Q: The target is the ribosomal silencing factor RsfS from Bacillota: MTVEQLKSTICEYLSEKKGQDITAIRVSEQTAELDYFVICTGRSSTQVKSLAELLIEKLKKDYDVSPVRSDGLRDGKWAVIDYGSVMVHVFNDQTRMFYNLEKLWSEGDGKNVEFFKD
The starting antibody Fv, with each chain numbered sequentially, is: VH: QVQLVQSGAEVKKPGSSVKVSCKASGYNLNSLYSHWVRQAPGQGLEWMGEIMLIIGAADYNQRFKGRVTITADESTSTAYMELSSLRSEDTAVYYCARVVKINGKRDLIWGQGTLVTVSS VL: DIVMTQTPLSLSVTPGQPASISCRSSQSLVNAFGKTRLHWYLQKPGQSPQLLIYEASNRASGVPDRFSGSGSGTDFTLKISRVEAEDVGVYYCMQDLQTPFTFGQGTKLEIK

Modelled complex:
């Protein structure tokens, strides 16, 4: 699958499981390590965990795609899943607002930011 | 210009620990990972582990599990690698490295290396 | 762990002549996006390693076009079309498909 297909598929899977404020940020101009962040909010610590775990399970089942690295899958505040080209961040609301990755990685005109509609 | 500057050479006794620092400087340093690689005298390169700088999560080569600790302080742009229970086989040059983009192309910037000598 | 095997381990080359270094991996280095996660480094005497080729065939910034990389799957080749004195050092292949990341044993290039 392409990087664009993976990014879109991740957004769709998070939306299917009721992830909130799903945002994709193209970071390929700023780093050579990956192409996209995908950022999502879970409403509770339980949902943060389930969004992350179900995403990993479904990508493995549907496409035989597994993370290169992950952290915080059982934390309930911030799960990070690195697929090599797309890095997924599943936050609770407080933690998302505090770290504000959107501000740090958005270009000044915001053209590298895409909001995924439910 | 982006640079990785490491702490100076160290001489250590067996059983002790060493902590090597790696300070990043330069504009637009948007690396997501910091890596540690070592090279014993006359030997090849060996990846020790990495840290995901944004969340502070480290992942280690299983050969070093239990003896290596990798940390970072983003306020000072400095990564650290600590190796404990040192043995003579740990005598090596230790490098930090980060991926950067130069002129639209991928590159890997290495620190200058830190010689750690373990001898009685 | 993915094992990376280089051949030869040592080369002695007359200036102006070509050189070729092989690297073989114990499994395919192609990721889910069709990208080959194989890279080549040169470590000149007394220096830190430097990237020459990334993703099997792409030259890093500032690398002369006499260096080229090829191969796919598990078999890779680094070629130097005309060896120069500044090319002396140890060449390593490395994979970053999965952790732990691993290097080949190195190939020492010397001038005759």
């Amino acid at each position: 699958m392409t990087v664009e297909q993976l990014k879109s598929t991740i957004c769709e899977y998070l939306s299917e499981k009721k992830g909130q404020d799903i945002t994709a940020i193209r970071v390929s101009e700023q780093t050579a390590e990956l192409d996209y962040f995908v950022i999502c909010t879970g409403r509770s610590s339980t949902q943060v965990k389930s969004l992350a775990e179900l995403l990993i399970e479904k990508l493995k089942k549907d496409y035989d795609v597994s993370p290169v690295r992950s952290d915080g899958l059982r934390d309930g505040k911030w799960a990070v899943i690195d697929y090599g080209s797309v890095m997924v961040h599943v936050f609770n609301d407080q933690t998302r607002m505090f770290y504000n990755l959107e501000k740090l990685w958005s270009e000044g005109d915001g053209k590298n930011v895409e909001f995924f509609k439910d | 210009q982006v640079q990785l500057v490491q702490s100076g050479a160290e001489v250590k006794k067996p059983g002790s620990s060493v902590k090597v620092s790696c300070k990043a400087s330069g504009y637009n340093l948007n690396s997501l990972y910091s890596h540690w690689v070592r090279q014993a005298p006359g030997q090849g390169l060996e990846w020790m582990g990495e840290i995901m700088l944004i969340i502070g999560a480290a992942d280690y080569n299983q050969r070093f599990k239990g003896r290596v600790t990798i940390t970072a302080d983003e306020s000072t742009s400095t990564a650290y690698m600590e190796l404990s229970s040192l043995r003579s086989e740990d005598t090596a040059v230790y490098y930090c490295a980060r991926v950067v983009k130069i002129n639209g192309k991928r590159d890997l910037i290495w620190g200058q290396g830190t010689l750690v000598t373990v001898s009685s | 762990d993915i094992v990376m095997t280089q051949t030869p381990l040592s080369l002695s080359v007359t200036p102006g002549q070509p050189a070729s270094i092989s690297c073989r991996s114990s499994q395919s280095l192609v990721n889910a996006f069709g990208k080959t996660r194989l890279h080549w480094y040169l470590q000149k005497p007394g220096q830190s390693p430097q990237l020459l080729i990334y993703e099997a065939s792409n030259r890093a910034s500032g690398v002369p076009d006499r260096f080229s990389g090829s191969g796919s799957g598990t078999d890779f080749t680094l070629k130097i079309s005309r060896v120069e004195a500044e090319d002396v050092g140890v060449y390593y292949c490395m994979q970053d498909l999965q952790t732990p990341f691993t290097f080949g044993q190195g190939t020492k290039l010397e001038i005759k």

A: The structures and effects described here are all computed predictions, with no binding measurements behind them.

Q: What's the effect of heavy-chain Y33W on binding to the target?

A: Negative, as predicted. In CDR-H1, the tyrosine hydrogen-bonds to target R69 and D82, makes a backbone hydrogen bond to E33, and rests against R69 and M87. Tryptophan keeps the packing but loses those bonds, and heavy-chain V99 leaves target A32. The site probably suits a ring tipped with a hydroxyl. The starting design remains the running best.

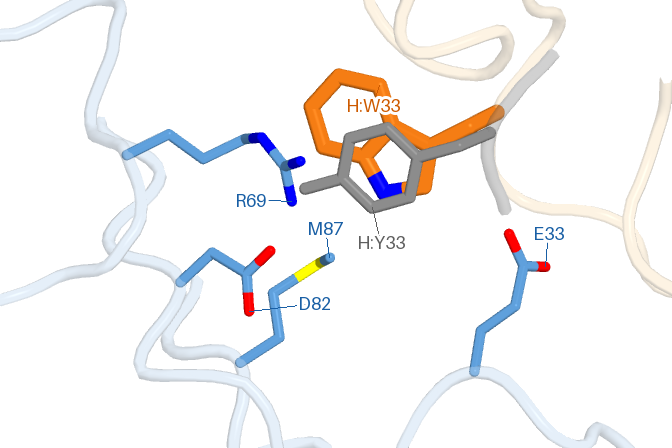
Heavy-chain Y33W beside target E33, R69, D82 and M87, with the old side chain gray, the new one orange and target residues blue. In every panel, a dashed line is a polar contact in that particular model; the text goes by what most predictions agree on, which may be fewer bonds.

Q: If light-chain F101L were adopted, would it be worth keeping for binding purposes?

A: No, predicted binding declines with it. This CDR-L3 phenylalanine only grazes target R69, and leucine has no lasting contact. Heavy-chain N30 meanwhile gains a backbone hydrogen bond to target T31, so the contacts don't readily explain the decline.

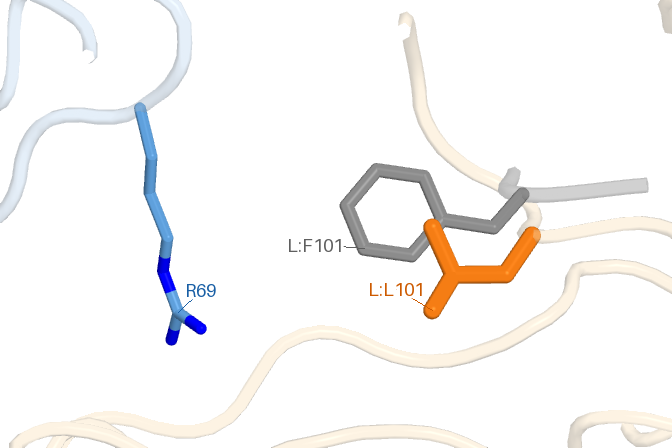
Light-chain F101L shown with target R69.

Q: After heavy-chain L32T, how well does this binder bind?

A: Probably far less well than before, according to the model. The CDR-H1 leucine nestles among target E33, L34, F37 and W105. Threonine keeps the backbone hydrogen bond to E33 and adds a further bond to it, but packs only against W105. A short polar side chain seems unable to fill this largely hydrophobic patch.

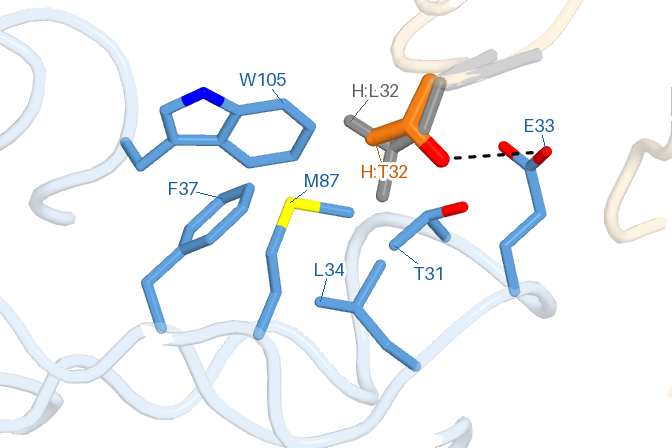
Heavy-chain L32T among target E33, L34, F37 and W105.

Q: What's the binding verdict on heavy-chain L32D?

A: Unfavorable: much weaker predicted binding. The model cannot place this candidate reliably, so its contacts are unknown. A likely cause is that aspartate removes leucine's hydrophobic packing against target L34, F37 and W105 while bringing a negative charge close to E33.

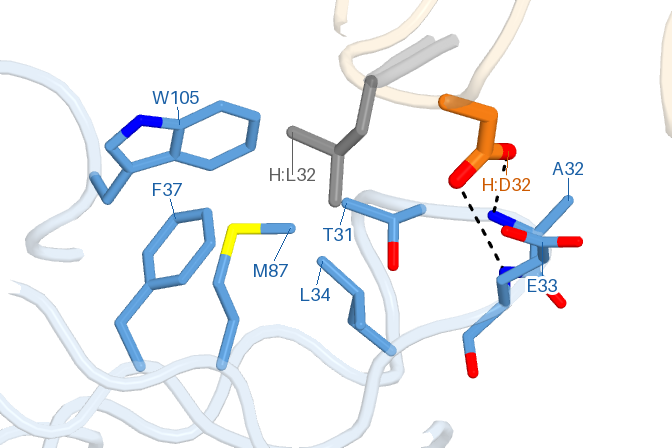
Heavy-chain L32D shown with target E33, L34, F37 and W105.

Q: Is heavy-chain K101D + light-chain F101Q an upgrade over the running best for binding?

A: No, it's predicted to be a large downgrade. The CDR-H3 lysine hydrogen-bonds to the backbone of target S28 and lies against A32. Aspartate, shorter and unable to donate that bond, only brushes them. The light-chain glutamine loses phenylalanine's faint contact with target R69.

New contacts from heavy-chain N30 to target T31 and from light-chain A32 to target V65 don't compensate. Losing the lysine plausibly matters, but neither replacement is tested alone.

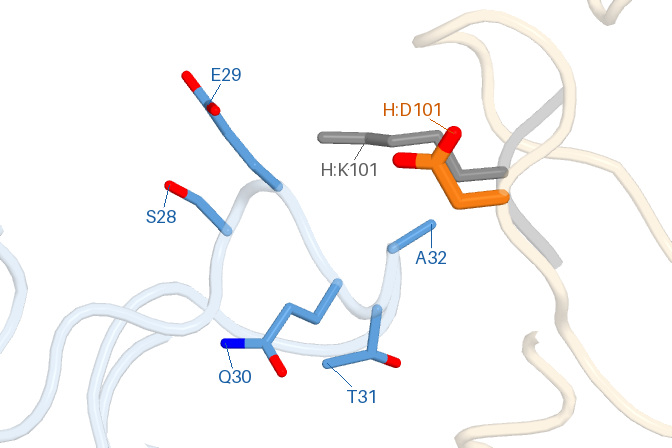
Heavy-chain K101D beside the target stretch from S28 to A32.

Q: Is the heavy-chain Y33W + R106F candidate a poorer binder of the target than the running best?

A: Yes, a far poorer one in the prediction, with no dependable bound arrangement. It gives up the tyrosine that bonds to target R69 and D82, along with the CDR-H3 arginine that lies against target A32 and hydrogen-bonds to its backbone. Phenylalanine's side chain cannot make that bond. Y33W alone does less harm, which suggests that R106F adds to the damage.

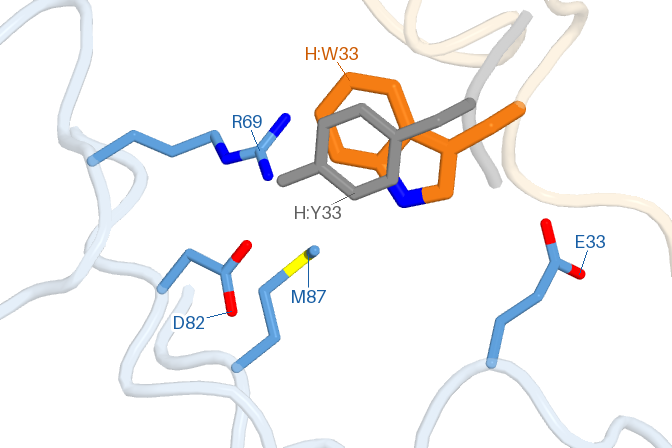
Heavy-chain Y33W shown with target E33, R69, D82 and M87.

Q: What does light-chain F33V do for binding?

A: Positive is the prediction, and this becomes the running best. The CDR-L1 phenylalanine touches target T2, V3, L6 and S85, and valine keeps all but S85 in this model. Nearby, light-chain A32 gains packing against target V65, and light-chain K35 forms a salt bridge with target D35. A smaller hydrophobic side chain may let the loop settle more snugly by the target's N-terminus.

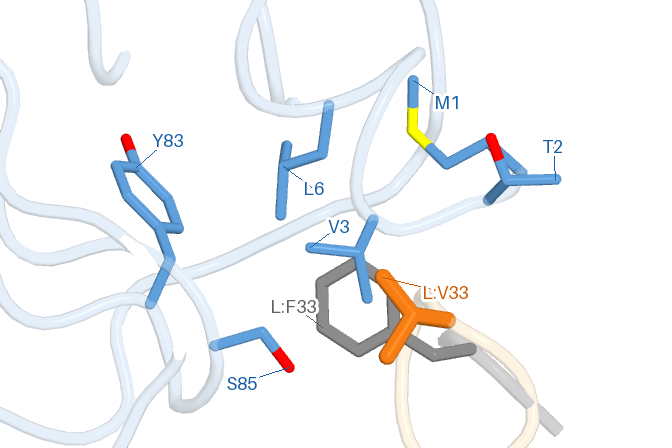
Light-chain F33V near target T2, V3, L6 and S85.

Q: Would heavy-chain I55K be worth keeping on top of that?

A: Yes, modelled binding improves, and it is carried forward. In the running best, this CDR-H2 isoleucine leans on target W78. Lysine lies against both W78 and V80 and forms a salt bridge with D71. It appears to suit a hydrophobic surface with an acidic edge: its carbon chain supplies the packing while its charged tip reaches the carboxylate.

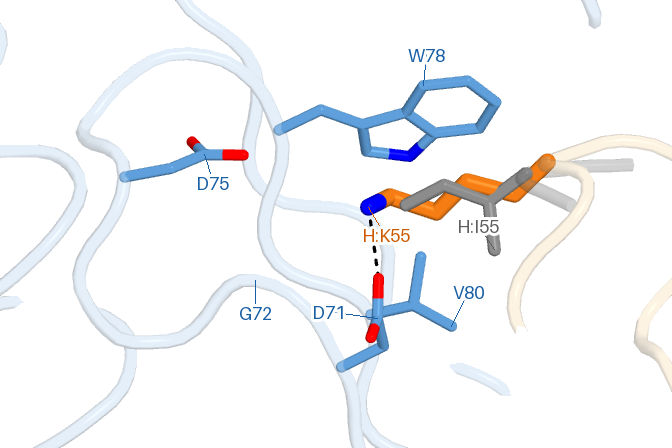
Heavy-chain I55K beside target D71, W78 and V80.

Q: How well does the antibody bind after heavy-chain M52L + light-chain T99L?

A: Probably better than before, the model indicates, so both join the running best. In CDR-H2, leucine meets target V80 just as methionine does. In CDR-L3, threonine skims target V68, while leucine skims V68 and R69. Elsewhere, heavy-chain I54 gains packing with target W78 and heavy-chain K101 with target T31, while light-chain F101 loses it with target V68. The benefit may come from a small adjustment across the interface, and neither replacement can be credited alone.

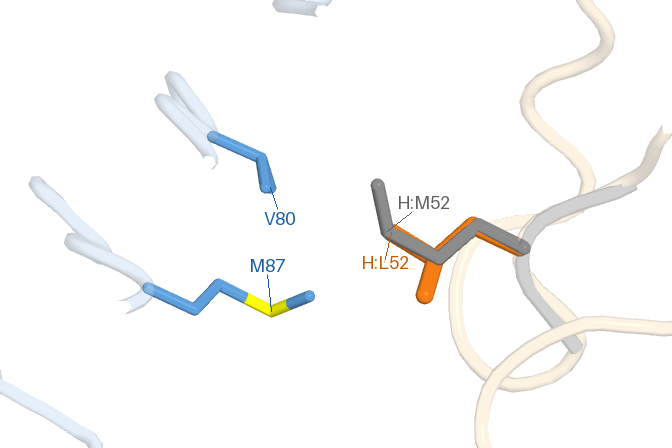
Heavy-chain M52L near target V80 and M87.

Q: What's the verdict on heavy-chain S31R for binding?

A: Indifferent: no real change is predicted, and serine stays. This CDR-H1 serine makes only glancing contact with target E33, and arginine finds no steady partner despite its opposite charge. Heavy-chain N30 gains a hydrogen bond to target E33. Heavy-chain L32 gains packing with target T31 but loses its backbone bond to E33 and its contact with L34. These shifts may roughly cancel.

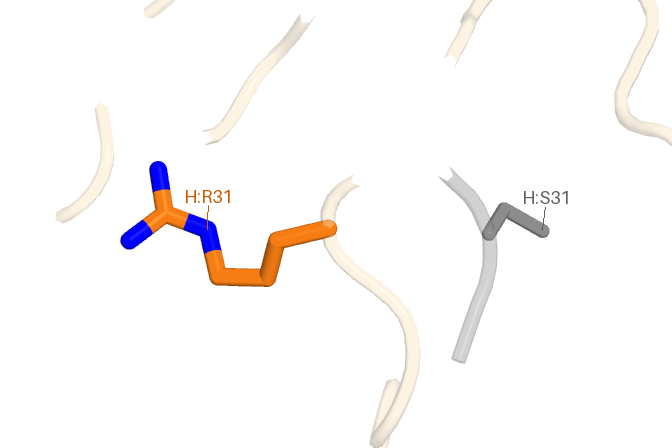
Heavy-chain S31R, with the old binder laid onto the new pose and no target residue close enough to draw.

Q: For binding, is heavy-chain K55I + light-chain V33L an upgrade over the running best?

A: No, it's a steep downgrade in the model. Going back to isoleucine keeps target W78 but gives up V80 and the salt bridge to D71. The light-chain leucine keeps target T2, V3 and L6 and trades S85 for M1. The backbone hydrogen bond between light-chain A32 and target M1 disappears, as does the salt bridge from light-chain K35 to target D35, although heavy-chain L52 gains target M87.

The earlier I55K result suggests that the reversal costs something. The larger leucine may also displace CDR-L1, but its share isn't isolated.

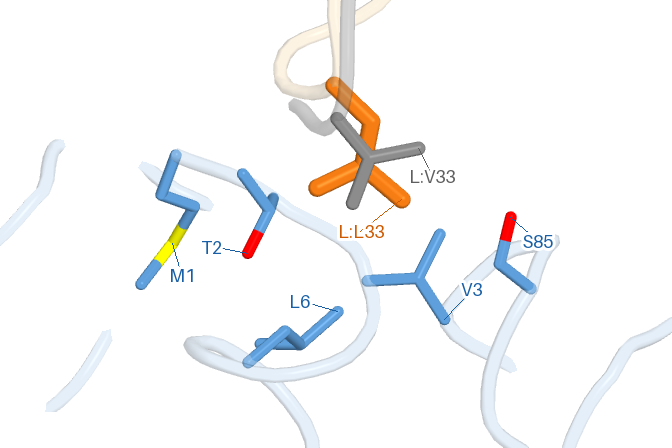
Light-chain V33L among target M1, T2, V3, L6 and S85.

Q: Is the heavy-chain D59E candidate a poorer binder than the running best?

A: No, it's computed to be about equivalent, and it isn't adopted. The CDR-H2 aspartate is just within reach of target R69, and the longer glutamate brushes S70 as well. Both carry the same charge and neither engages firmly, which fits a position on the rim of the interface.

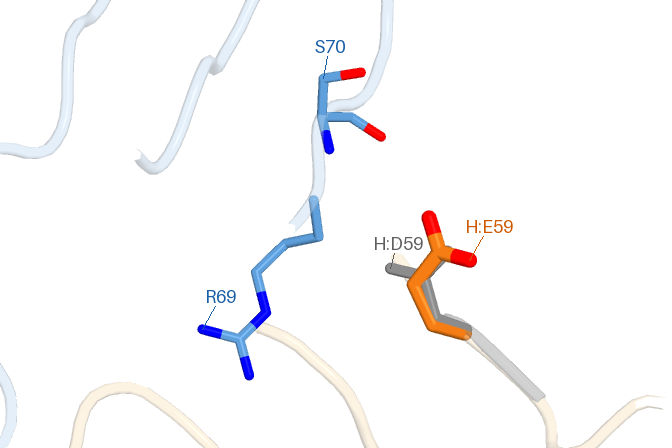
Heavy-chain D59E near target R69 and S70.

Q: What's the effect of light-chain F101L on binding in the current running best?

A: Neutral, by prediction, so phenylalanine stays. Leucine again loses the faint contact with target R69. This time light-chain L99 packs against R69, while heavy-chain K101 loses target T31. The same replacement hurts the starting design, so its effect depends on its surroundings. Light-chain L99 may now cover for the missing ring.

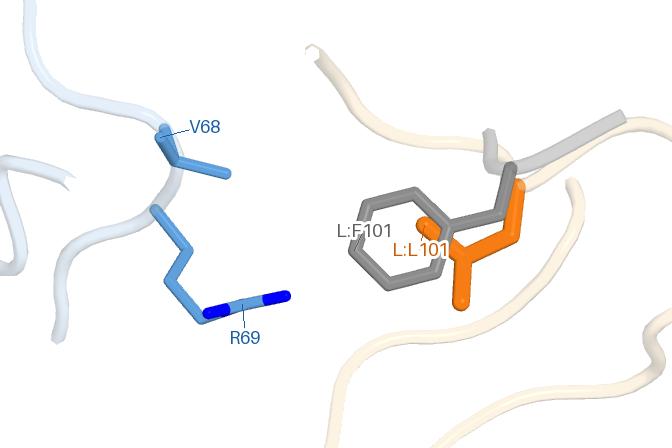
Light-chain F101L shown with target V68 and R69.

Q: If heavy-chain D59Q + light-chain L97M were adopted, would the pair be worth keeping for binding?

A: Not especially; expected binding barely changes, and the running best stands. Where aspartate only grazes target R69, glutamine packs against it and hydrogen-bonds to the backbone of S70. In CDR-L3, methionine touches target V68 as lightly as leucine does. The added contacts bring no evident benefit, perhaps because an exposed hydrogen bond merely replaces one with water.

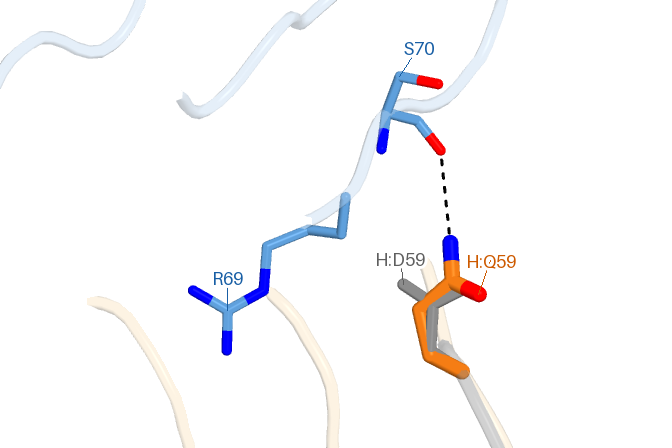
Heavy-chain D59Q beside target R69 and S70.

Q: After heavy-chain L32H + K55F, how well does this binder bind?

A: Probably far less well, going by the prediction, and neither is kept. Histidine retains leucine's contacts, adding packing with target T31 and a hydrogen bond to E33. Phenylalanine lies against target D71, G72, W78 and V80 but cannot form lysine's salt bridge. Heavy-chain N30 gains a hydrogen bond to the backbone of target Q30, while heavy-chain D59 comes close to the like-charged target D71.

A polar ring in a hydrophobic patch, the lost salt bridge and the repulsion could each outweigh the extra contacts, and this pair doesn't separate them.

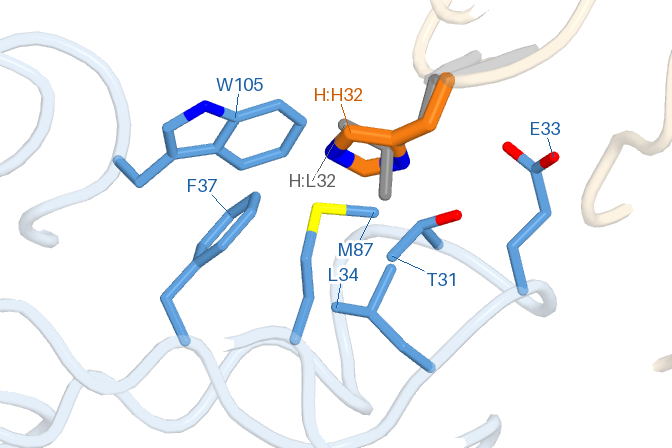
Heavy-chain L32H among target T31, E33, L34, F37 and W105.

Q: Which candidate is the best overall?

A: The one carrying heavy-chain M52L + I55K and light-chain F33V + T99L. It is predicted to bind far better than the starting design, and its interface is modelled with confidence. Its sequence is: VH: QVQLVQSGAEVKKPGSSVKVSCKASGYNLNSLYSHWVRQAPGQGLEWMGEILLIKGAADYNQRFKGRVTITADESTSTAYMELSSLRSEDTAVYYCARVVKINGKRDLIWGQGTLVTVSS VL: DIVMTQTPLSLSVTPGQPASISCRSSQSLVNAVGKTRLHWYLQKPGQSPQLLIYEASNRASGVPDRFSGSGSGTDFTLKISRVEAEDVGVYYCMQDLQLPFTFGQGTKLEIK

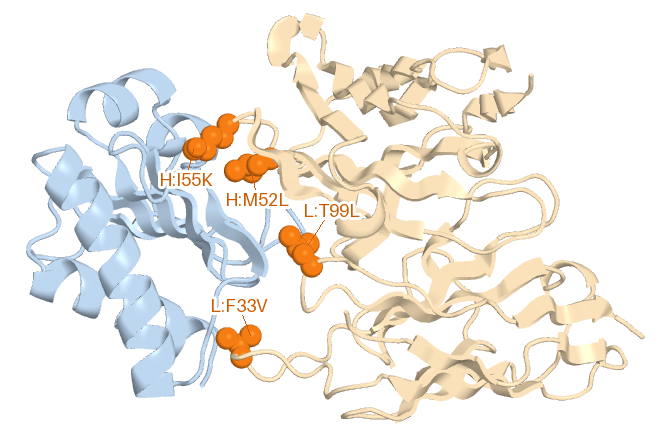
The whole final complex, with the target pale blue, the binder pale orange and the side chains that differ from the start as orange spheres.

Q: What does this target want from a binder?

A: The predictions favor hydrophobic packing bordered by well-placed polar groups. In the heavy chain, that means leucine at 32 against target L34, F37 and W105, and tyrosine at 33 bonding to target D82, with E50 pairing with target R69. Heavy-chain L52, I54 and K55 cover the target's W78 and V80 surface, where the lysine also reaches D71. Long hydrogen-bond donors, heavy-chain K101 and R106, meet the target backbone at S28 and A32. In the light chain, a compact valine at 33 suits the target's N-terminal patch, with A32 bonding to target M1 and K35 pairing with target D35.

The predictions argue against short polar or acidic residues at heavy-chain 32 and tryptophan at heavy-chain 33. They also disfavor giving up the lysine at heavy-chain 55 and, on paired replacements only, heavy-chain K101 or R106. The changes tried at heavy-chain 31 and 59 and light-chain 97 offer little predicted gain.